Researcher: The target is a bacterial response regulator. The site is mostly loops, with neighbouring helices and a little strand.

Target sequence: MKKILIIEDEETISSMYKAGLEDEGHQIIVAKDGEEGFIKAKEGKPDLILLDIILPKIDGFGVLKKLKEDATTKGIMVVMLTNLGQEDDKGKAKKIGAIDYWVKADYTPSEVSKKIGKLLS

Starting antibody Fv: VH: EVQLVESGAEVKKPGSSVKVSCKASGYTFNDYAIHWVRQAPGQGLEWMGGILPFVDKTYYAQKFQGRVTITADESTSTAYMELSSLRSEDTAVYYCARATDGDWSVMAVWGQGTTVTVSS VL: QSALTQPASVSGSLGQSVTISCTGTSSDGGRSYDVSWYQQHPGKAPNLMIYETTRASGVSNRFSGSKSGNTASLTISGLQAEDEADYYCSSFVRSRTIVFGGGTKLTVL

Folding the sequences together gives this model.
């Protein structure tokens, strides 16, 4: 069992990923904006963060930057999980410190849960 | 003192392009988003897009996708907005605006506006 | 379909209070979005007045913001002649990133 933070402002989307990951025995924390996301990462100390790019308050690149600049969170694995499929965004995210970048349209929630299980094993 | 100073007024022909500059001063340029907002005569404010300079990540309103390009140059602390394939309904005042700390969607500091007139 | 709806105009007498509404739709995930409010005098750039409930630097305490459900409100108390302007709300909206309301002309009688 691992602790996973999902930072996603659309409840229908976050609920889909949460359900699949809970079925795999993980504890799930959800944040609905970038400000809440950074706070919950610091307080919850998750093992992995799923991070959308387009978010209210602080967008996903801003959250990623804050996570990697803060000594208490910079060690947390961050995967970008987003509808945006721009190739230059993947390179930008990895340069800041995301370990991977997944386009939501390329993977079902079940496939995302399996990919996360591999990262956490 | 935070300031945004835009380039001067432009008169353009239909089908051409315009590139408006927004020179920022008084703060760390990379720390804040820059947005572009236009206002046609007698009309409301319309968000066109924005940029996070530290990563060159751009966002565009759907209406302008494919016609607008927003860029930033950290070395000169200047953001740019280029609008192509101009038509008469693009006649407007074009504002740049800097986000507030802690909320990239809140536009705290505004440029003076650049009037772009598209006429044949 | 997601948009911010404002009344086209409101009016009030000197010294009175007025409230300008800004309503989002349930297609925004059913939650109330925090809005920002801008004042624009003719021929001038907009000025940020309120974001959430915070007044921008230099803004009179006669201006306050509130929200209930999907509706945010700007309240101006003690109306003065210089309050006559156009007022815009703006918000993050998932389907459109950032939007402005259509604007409200405030007339001070």
């Amino acid at each position: 069992m691992k602790k996973i933070l999902i930072i996603e402002d659309e409840e229908t989307i976050s609920s889909m990923y949460k359900a699949g990951l809970e079925d795999e025995g993980h504890q799930i924390i959800v944040a609905k904006d970038g400000e809440e996301g950074f706070i919950k990462a610091k307080e919850g100390k998750p093992d992995l963060i799923l991070l959308d790019i387009i978010l209210p308050k602080i967008d996903g690149f801003g959250v990623l930057k804050k996570l990697k600049e803060d000594a208490t969170t910079k060690g947390i694995m961050v995967v970008m999980l987003t509808n945006l499929g721009q190739e230059d965004d993947k390179g930008k995210a990895k340069k800041i410190g995301a370990i991977d970048y997944w386009v939501k349209a390329d993977y079902t929630p079940s496939e995302v849960s399996k990919k996360i299980g591999k990262l956490l094993s | 003192e935070v300031q945004l100073v835009e380039s001067g007024a432009e008169v353009k022909k239909p089908g051409s392009s315009v590139k408006v500059s927004c020179k920022a001063s008084g703060y760390t340029f990379n720390d804040y988003a820059i947005h572009w907002v236009r206002q046609a005569p007698g009309q409301g404010l319309e968000w066109m897009g924005g940029i996070l300079p530290f990563v060159d990540k751009t966002y565009y309103a759907q209406k302008f996708q494919g016609r607008v390009t927003i860029t930033a140059d950290e070395s000169t602390s200047t953001a740019y907005m280029e609008l192509s394939s101009l038509r008469s309904e693009d006649t407007a005042v074009y504002y740049c605006a800097r986000a507030t700390d802690g909320d990239w969607s809140v536009m705290a500091v505004w440029g003076q506006g650049t009037t772009v007139t598209v006429s044949s | 379909q997601s948009a911010l709806t404002q009344p086209a105009s409101v009016s009030g007498s000197l010294g009175q209070s007025v409230t300008i509404s800004c309503t989002g739709t349930s297609s925004d995930g059913g939650r109330s979005y925090d809005v920002s409010w801008y004042q624009q005098h003719p021929g001038k750039a907009p000025n940020l007045m309120i974001y959430e409930t915070t007044r921008a630097s230099g803004v009179s305490n006669r201006f306050s913001g509130s929200k209930s459900g999907n509706t945010a409100s700007l309240t101006i108390s003690g109306l003065q002649a210089e309050d006559e302007a156009d007022y815009y709300c703006s918000s993050f909206v998932r389907s459109r990133t950032i939007v402005f309301g259509g604007g409200t002309k405030l007339t001070v009688l």

Modeller: All structures and changes in binding here are computed, not measured. Numbering is sequential along each chain and follows no antibody scheme.

Researcher: Would light-chain R94N bind more weakly or more strongly than the starting design, our parent sequence?

Modeller: Far more weakly, by prediction. In CDR-L3, the arginine forms a salt bridge with target D9 and rests against E10. Asparagine is shorter and neutral, so it probably cannot satisfy that acidic patch. This candidate cannot be placed reliably, leaving its contacts unknown.

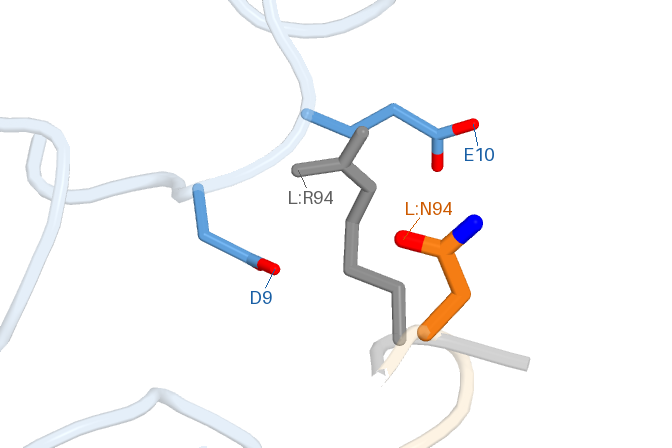
Light-chain R94N overlaid on the parent pose near target D9 and E10, with the old side chain gray, the new one orange and target residues blue. These views use one predicted model apiece and draw its polar contacts as dashes; only those that persist from model to model count as bonds in the text.

Researcher: Does heavy-chain G102S raise binding?

Modeller: It doesn't; predicted binding is about flat. Glycine and serine alike only graze target K57 and I58 from CDR-H3, so the added hydroxyl seems to have little to do. The parent sequence stays.

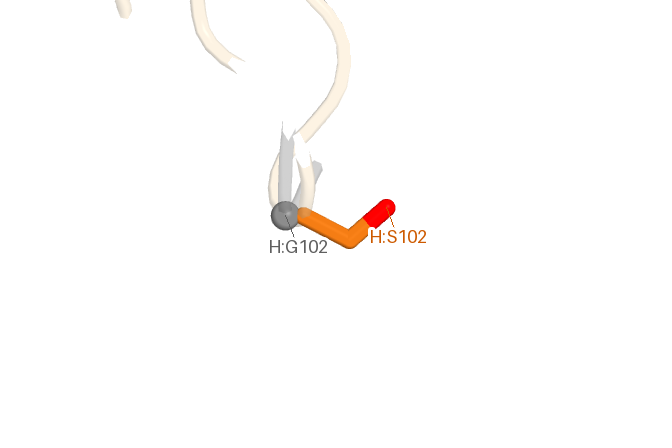
Heavy-chain G102S, with no target residue near enough to draw.

Researcher: How do you rate heavy-chain Y59I with light-chain R31Q and R94L?

Modeller: Very harmful in the prediction, with no dependable bound arrangement. In the parent, the CDR-H2 tyrosine lies against target I53 and hydrogen-bonds to D59, while light-chain R31 in CDR-L1 merely brushes the target. Isoleucine cannot make that hydrogen bond, and leucine cannot keep light-chain R94's salt bridge. The lost charge is a plausible cause, but the substitutions' effects cannot be separated.

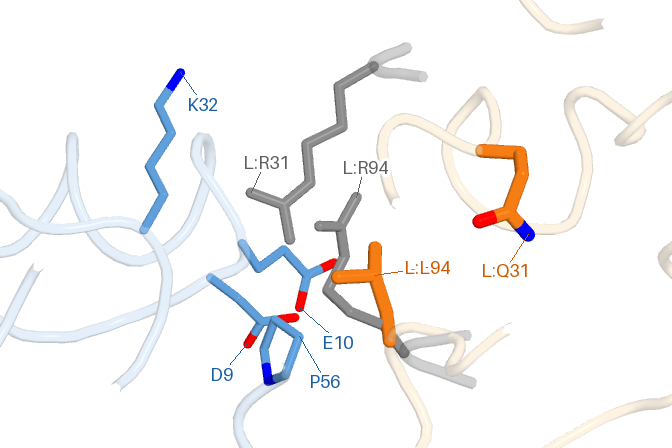
Light-chain R94L and R31Q overlaid on the parent pose, near target D9, E10, K32 and P56.

Researcher: What would you anticipate from light-chain T97L?

Modeller: A large predicted improvement. Both side chains meet target I54 from CDR-L3, but leucine is larger and nonpolar, probably a better partner for isoleucine. Light-chain R94 also gains contact with I54 and a hydrogen bond to its backbone, suggesting a better-seated loop. This candidate becomes the parent sequence.

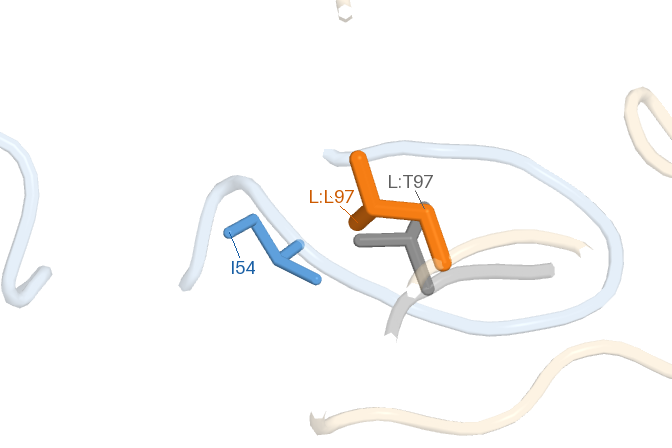
Light-chain T97L beside target I54.

Researcher: Is combining heavy-chain F54Y, T100D and V106Q likely to harm binding?

Modeller: Yes, it is predicted to. The CDR-H2 phenylalanine sits against target F61, G62 and K65 on a helix, whereas tyrosine only skims G62 and K65. Nearby, heavy-chain V55 trades target K92 and I96 for K65. The hydroxyl may fit poorly, though the CDR-H3 substitutions could matter indirectly despite having no lasting target contact before or after.

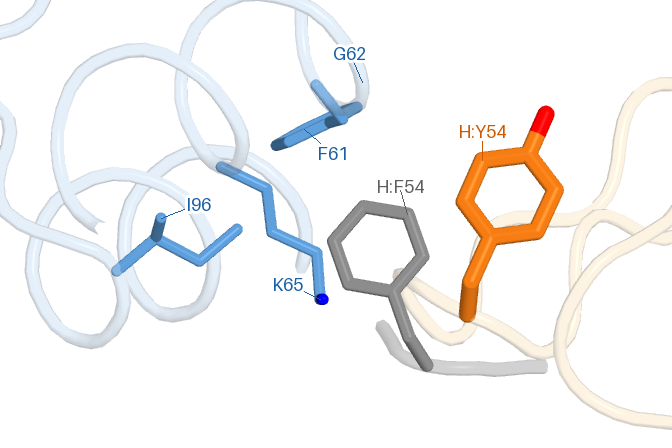
Heavy-chain F54Y with target F61, G62, K65 and I96.

Researcher: Would heavy-chain F54N alone bind more weakly or more strongly than the parent sequence?

Modeller: Far more weakly, as modelled. The ring's packing gives way to a backbone hydrogen bond with target K65, and heavy-chain V55 and K57 stop resting on target K92 and D89, respectively. Contacts gained elsewhere apparently cannot replace a nonpolar ring on this helix.

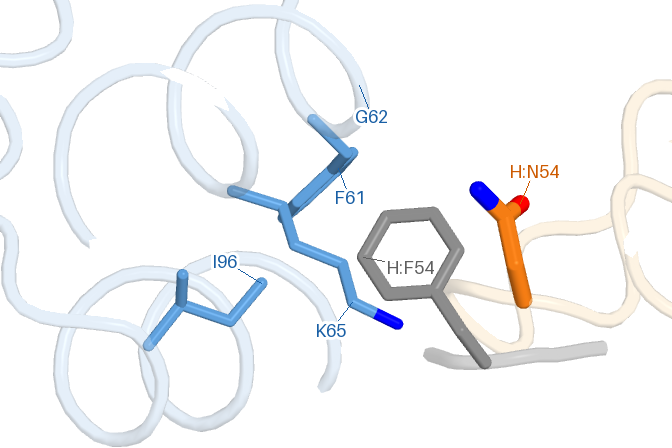
Heavy-chain F54N with target F61, G62, K65 and I96.

Researcher: Tell me whether heavy-chain D103I raises binding.

Modeller: It doesn't; it lowers predicted binding. Isoleucine still touches target K57 from CDR-H3 but loses the aspartate's salt bridge, and light-chain R94 no longer packs against target I54. Charge seems to matter here beyond simple contact.

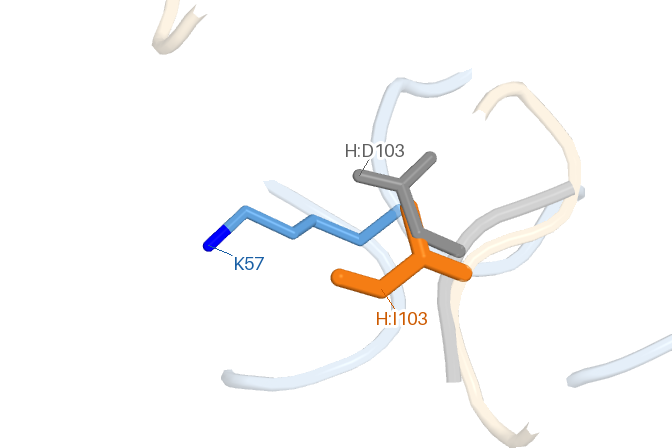
Heavy-chain D103I beside target K57.

Researcher: Rate light-chain R94M as a modification.

Modeller: Very harmful, by prediction. In this parent, the arginine pairs with target E8, D9, E10 and D52, despite the like charge of target K104 nearby. Methionine is long but neutral, and no trustworthy placement emerges. Length without charge appears insufficient.

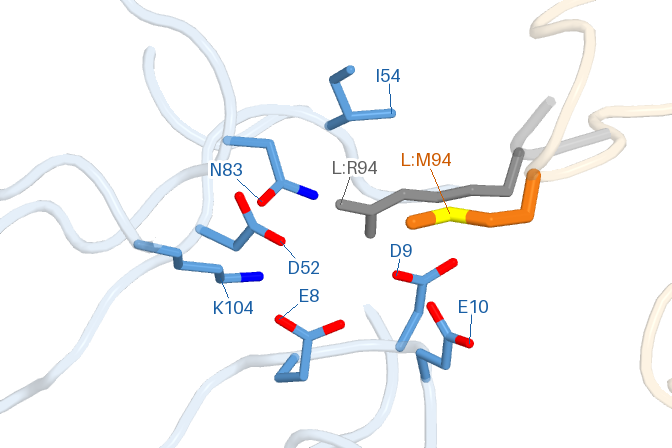
Light-chain R94M among target residues including E8, D9, E10, D52 and K104.

Researcher: What would you expect from light-chain S32L, R94K and R96E together?

Modeller: An improvement in computed binding. Lysine keeps the salt bridges to target E8, D9 and D52 and the hydrogen bond to the I54 backbone, though not the bridge to E10. Light-chain positions 32 in CDR-L1 and 96 in CDR-L3 make no persistent target contact in either form, yet light-chain Y33 now hydrogen-bonds to target D9 and lies against D9 and P56. That may explain the gain, but no single substitution can take credit. All three enter the parent sequence.

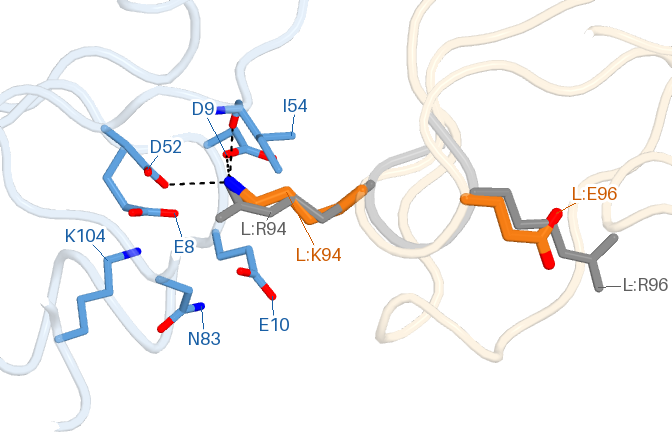
Light-chain R94K and R96E with target residues including E8, D9, E10, D52 and I54.

Researcher: Is heavy-chain D103E with light-chain F92Y and L97Y likely to be harmful?

Modeller: Yes, severely in the prediction, which finds no convincing complex. In the parent, light-chain F92 in CDR-L3 covers target I54, L55 and P56, and light-chain L97 also meets I54. Tyrosines may crowd this nonpolar stretch, while the longer glutamate may misalign the salt bridge to target K57. Which matters most is unresolved.

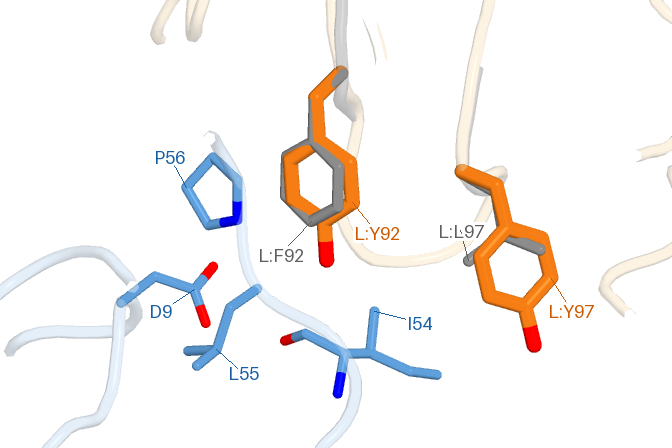
Light-chain F92Y and L97Y overlaid on the parent pose, near target D9, I54, L55 and P56.

Researcher: Would light-chain F92W bind more weakly or more strongly?

Modeller: More weakly, by prediction. Tryptophan still covers target I54, L55 and P56, but its neighbours suffer. Light-chain R31 loses its hydrogen bond to the target D9 backbone, light-chain Y33 its packing against D9, and light-chain K94 its salt bridge to target E8. The bigger ring probably nudges them aside.

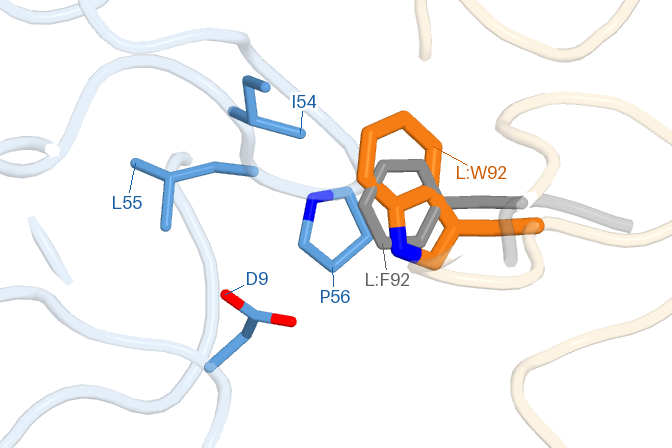
Light-chain F92W with target D9, I54, L55 and P56.

Researcher: Does heavy-chain L52R raise binding?

Modeller: It doesn't; modelled binding falls. The CDR-H2 leucine hardly reaches target D59 and F61, whereas arginine forms a salt bridge with D59 and presses against G62. Other contacts appear too, but heavy-chain F54 loses target G62 and light-chain Y33 its packing against target D9. Arginine may displace the phenylalanine, though the contacts alone don't clearly explain the decline.

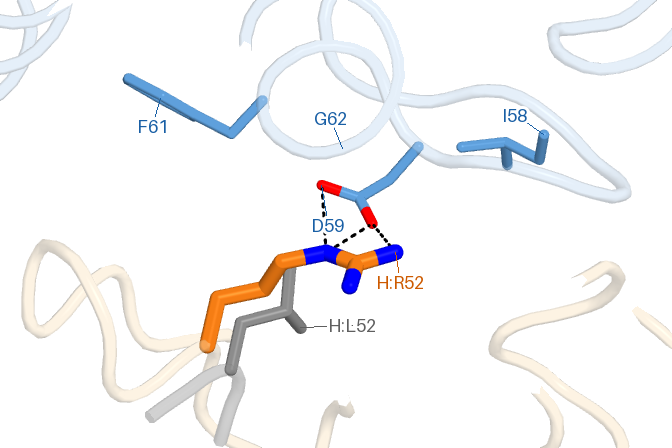
Heavy-chain L52R with target I58, D59, F61 and G62.

Researcher: How would you rate heavy-chain Y59M with light-chain Y33F and F92D?

Modeller: Very harmful, as computed, with no reliable bound structure. Methionine gives up the tyrosine's hydrogen bond to target D59, and phenylalanine in CDR-L1 lacks a hydroxyl to offer target D9. Aspartate puts a charge where a ring covered target I54, L55 and P56. Any of these could contribute.

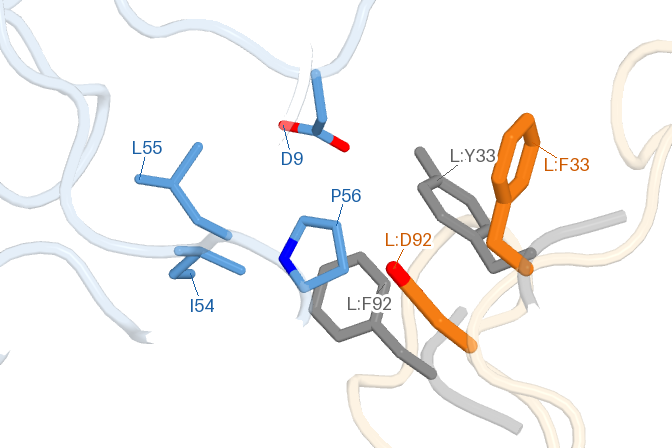
Light-chain F92D and Y33F overlaid on the parent pose, near target D9, I54, L55 and P56.

Researcher: What do you anticipate for heavy-chain W104M with light-chain D34E and K94H?

Modeller: A steep predicted decline. In CDR-H3, methionine keeps the backbone pairing with target K57 and contact with D59, but loses tryptophan's hydrogen bond to the L55 backbone and its contact with I58. In CDR-L1, glutamate only grazes target K57, where aspartate makes a salt bridge. Histidine, usually neutral, hydrogen-bonds to target D9 and E10 in place of lysine's salt bridges. Each substitution loses something, so the blame may be shared.

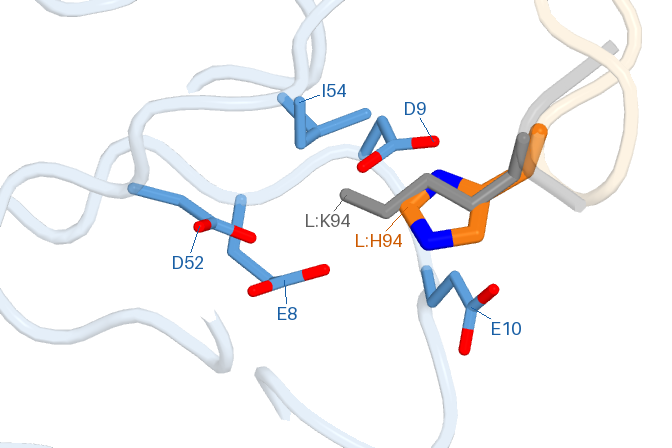
Light-chain K94H with target E8, D9, E10, D52 and I54.

Researcher: Which candidate ranks best overall?

Modeller: The one carrying light-chain S32L, R94K, R96E and T97L, with the heavy chain unchanged. Its predicted binding is far better than the starting design's, and its interface is modelled with confidence.

Final sequence: VH: EVQLVESGAEVKKPGSSVKVSCKASGYTFNDYAIHWVRQAPGQGLEWMGGILPFVDKTYYAQKFQGRVTITADESTSTAYMELSSLRSEDTAVYYCARATDGDWSVMAVWGQGTTVTVSS VL: QSALTQPASVSGSLGQSVTISCTGTSSDGGRLYDVSWYQQHPGKAPNLMIYETTRASGVSNRFSGSKSGNTASLTISGLQAEDEADYYCSSFVKSELIVFGGGTKLTVL

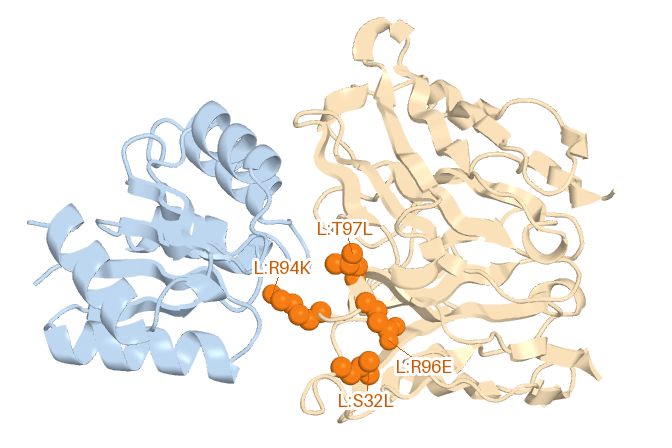
The whole final complex, with the target pale blue, the binder pale orange and side chains that differ from the start as orange spheres.

Researcher: What does this target want from a binder?

Modeller: The predictions favor a long, positive side chain, lysine or arginine, at light-chain 94, facing the acidic patch around target D9. Beside it, the nonpolar stretch from target I54 to P56 is best served by leucine at light-chain 97 and phenylalanine at light-chain 92. They also favor phenylalanine at heavy-chain 54 against the helix carrying target F61, and aspartate at heavy-chain 103 against target K57.

Heavy-chain Y59 and W104 and light-chain Y33 and D34 make polar contacts that look worth keeping, although they are only replaced alongside other residues. The predictions argue against neutralizing light-chain 94 or heavy-chain 103, enlarging the ring at light-chain 92, making heavy-chain 54 polar, or putting arginine at heavy-chain 52, even though it adds a salt bridge.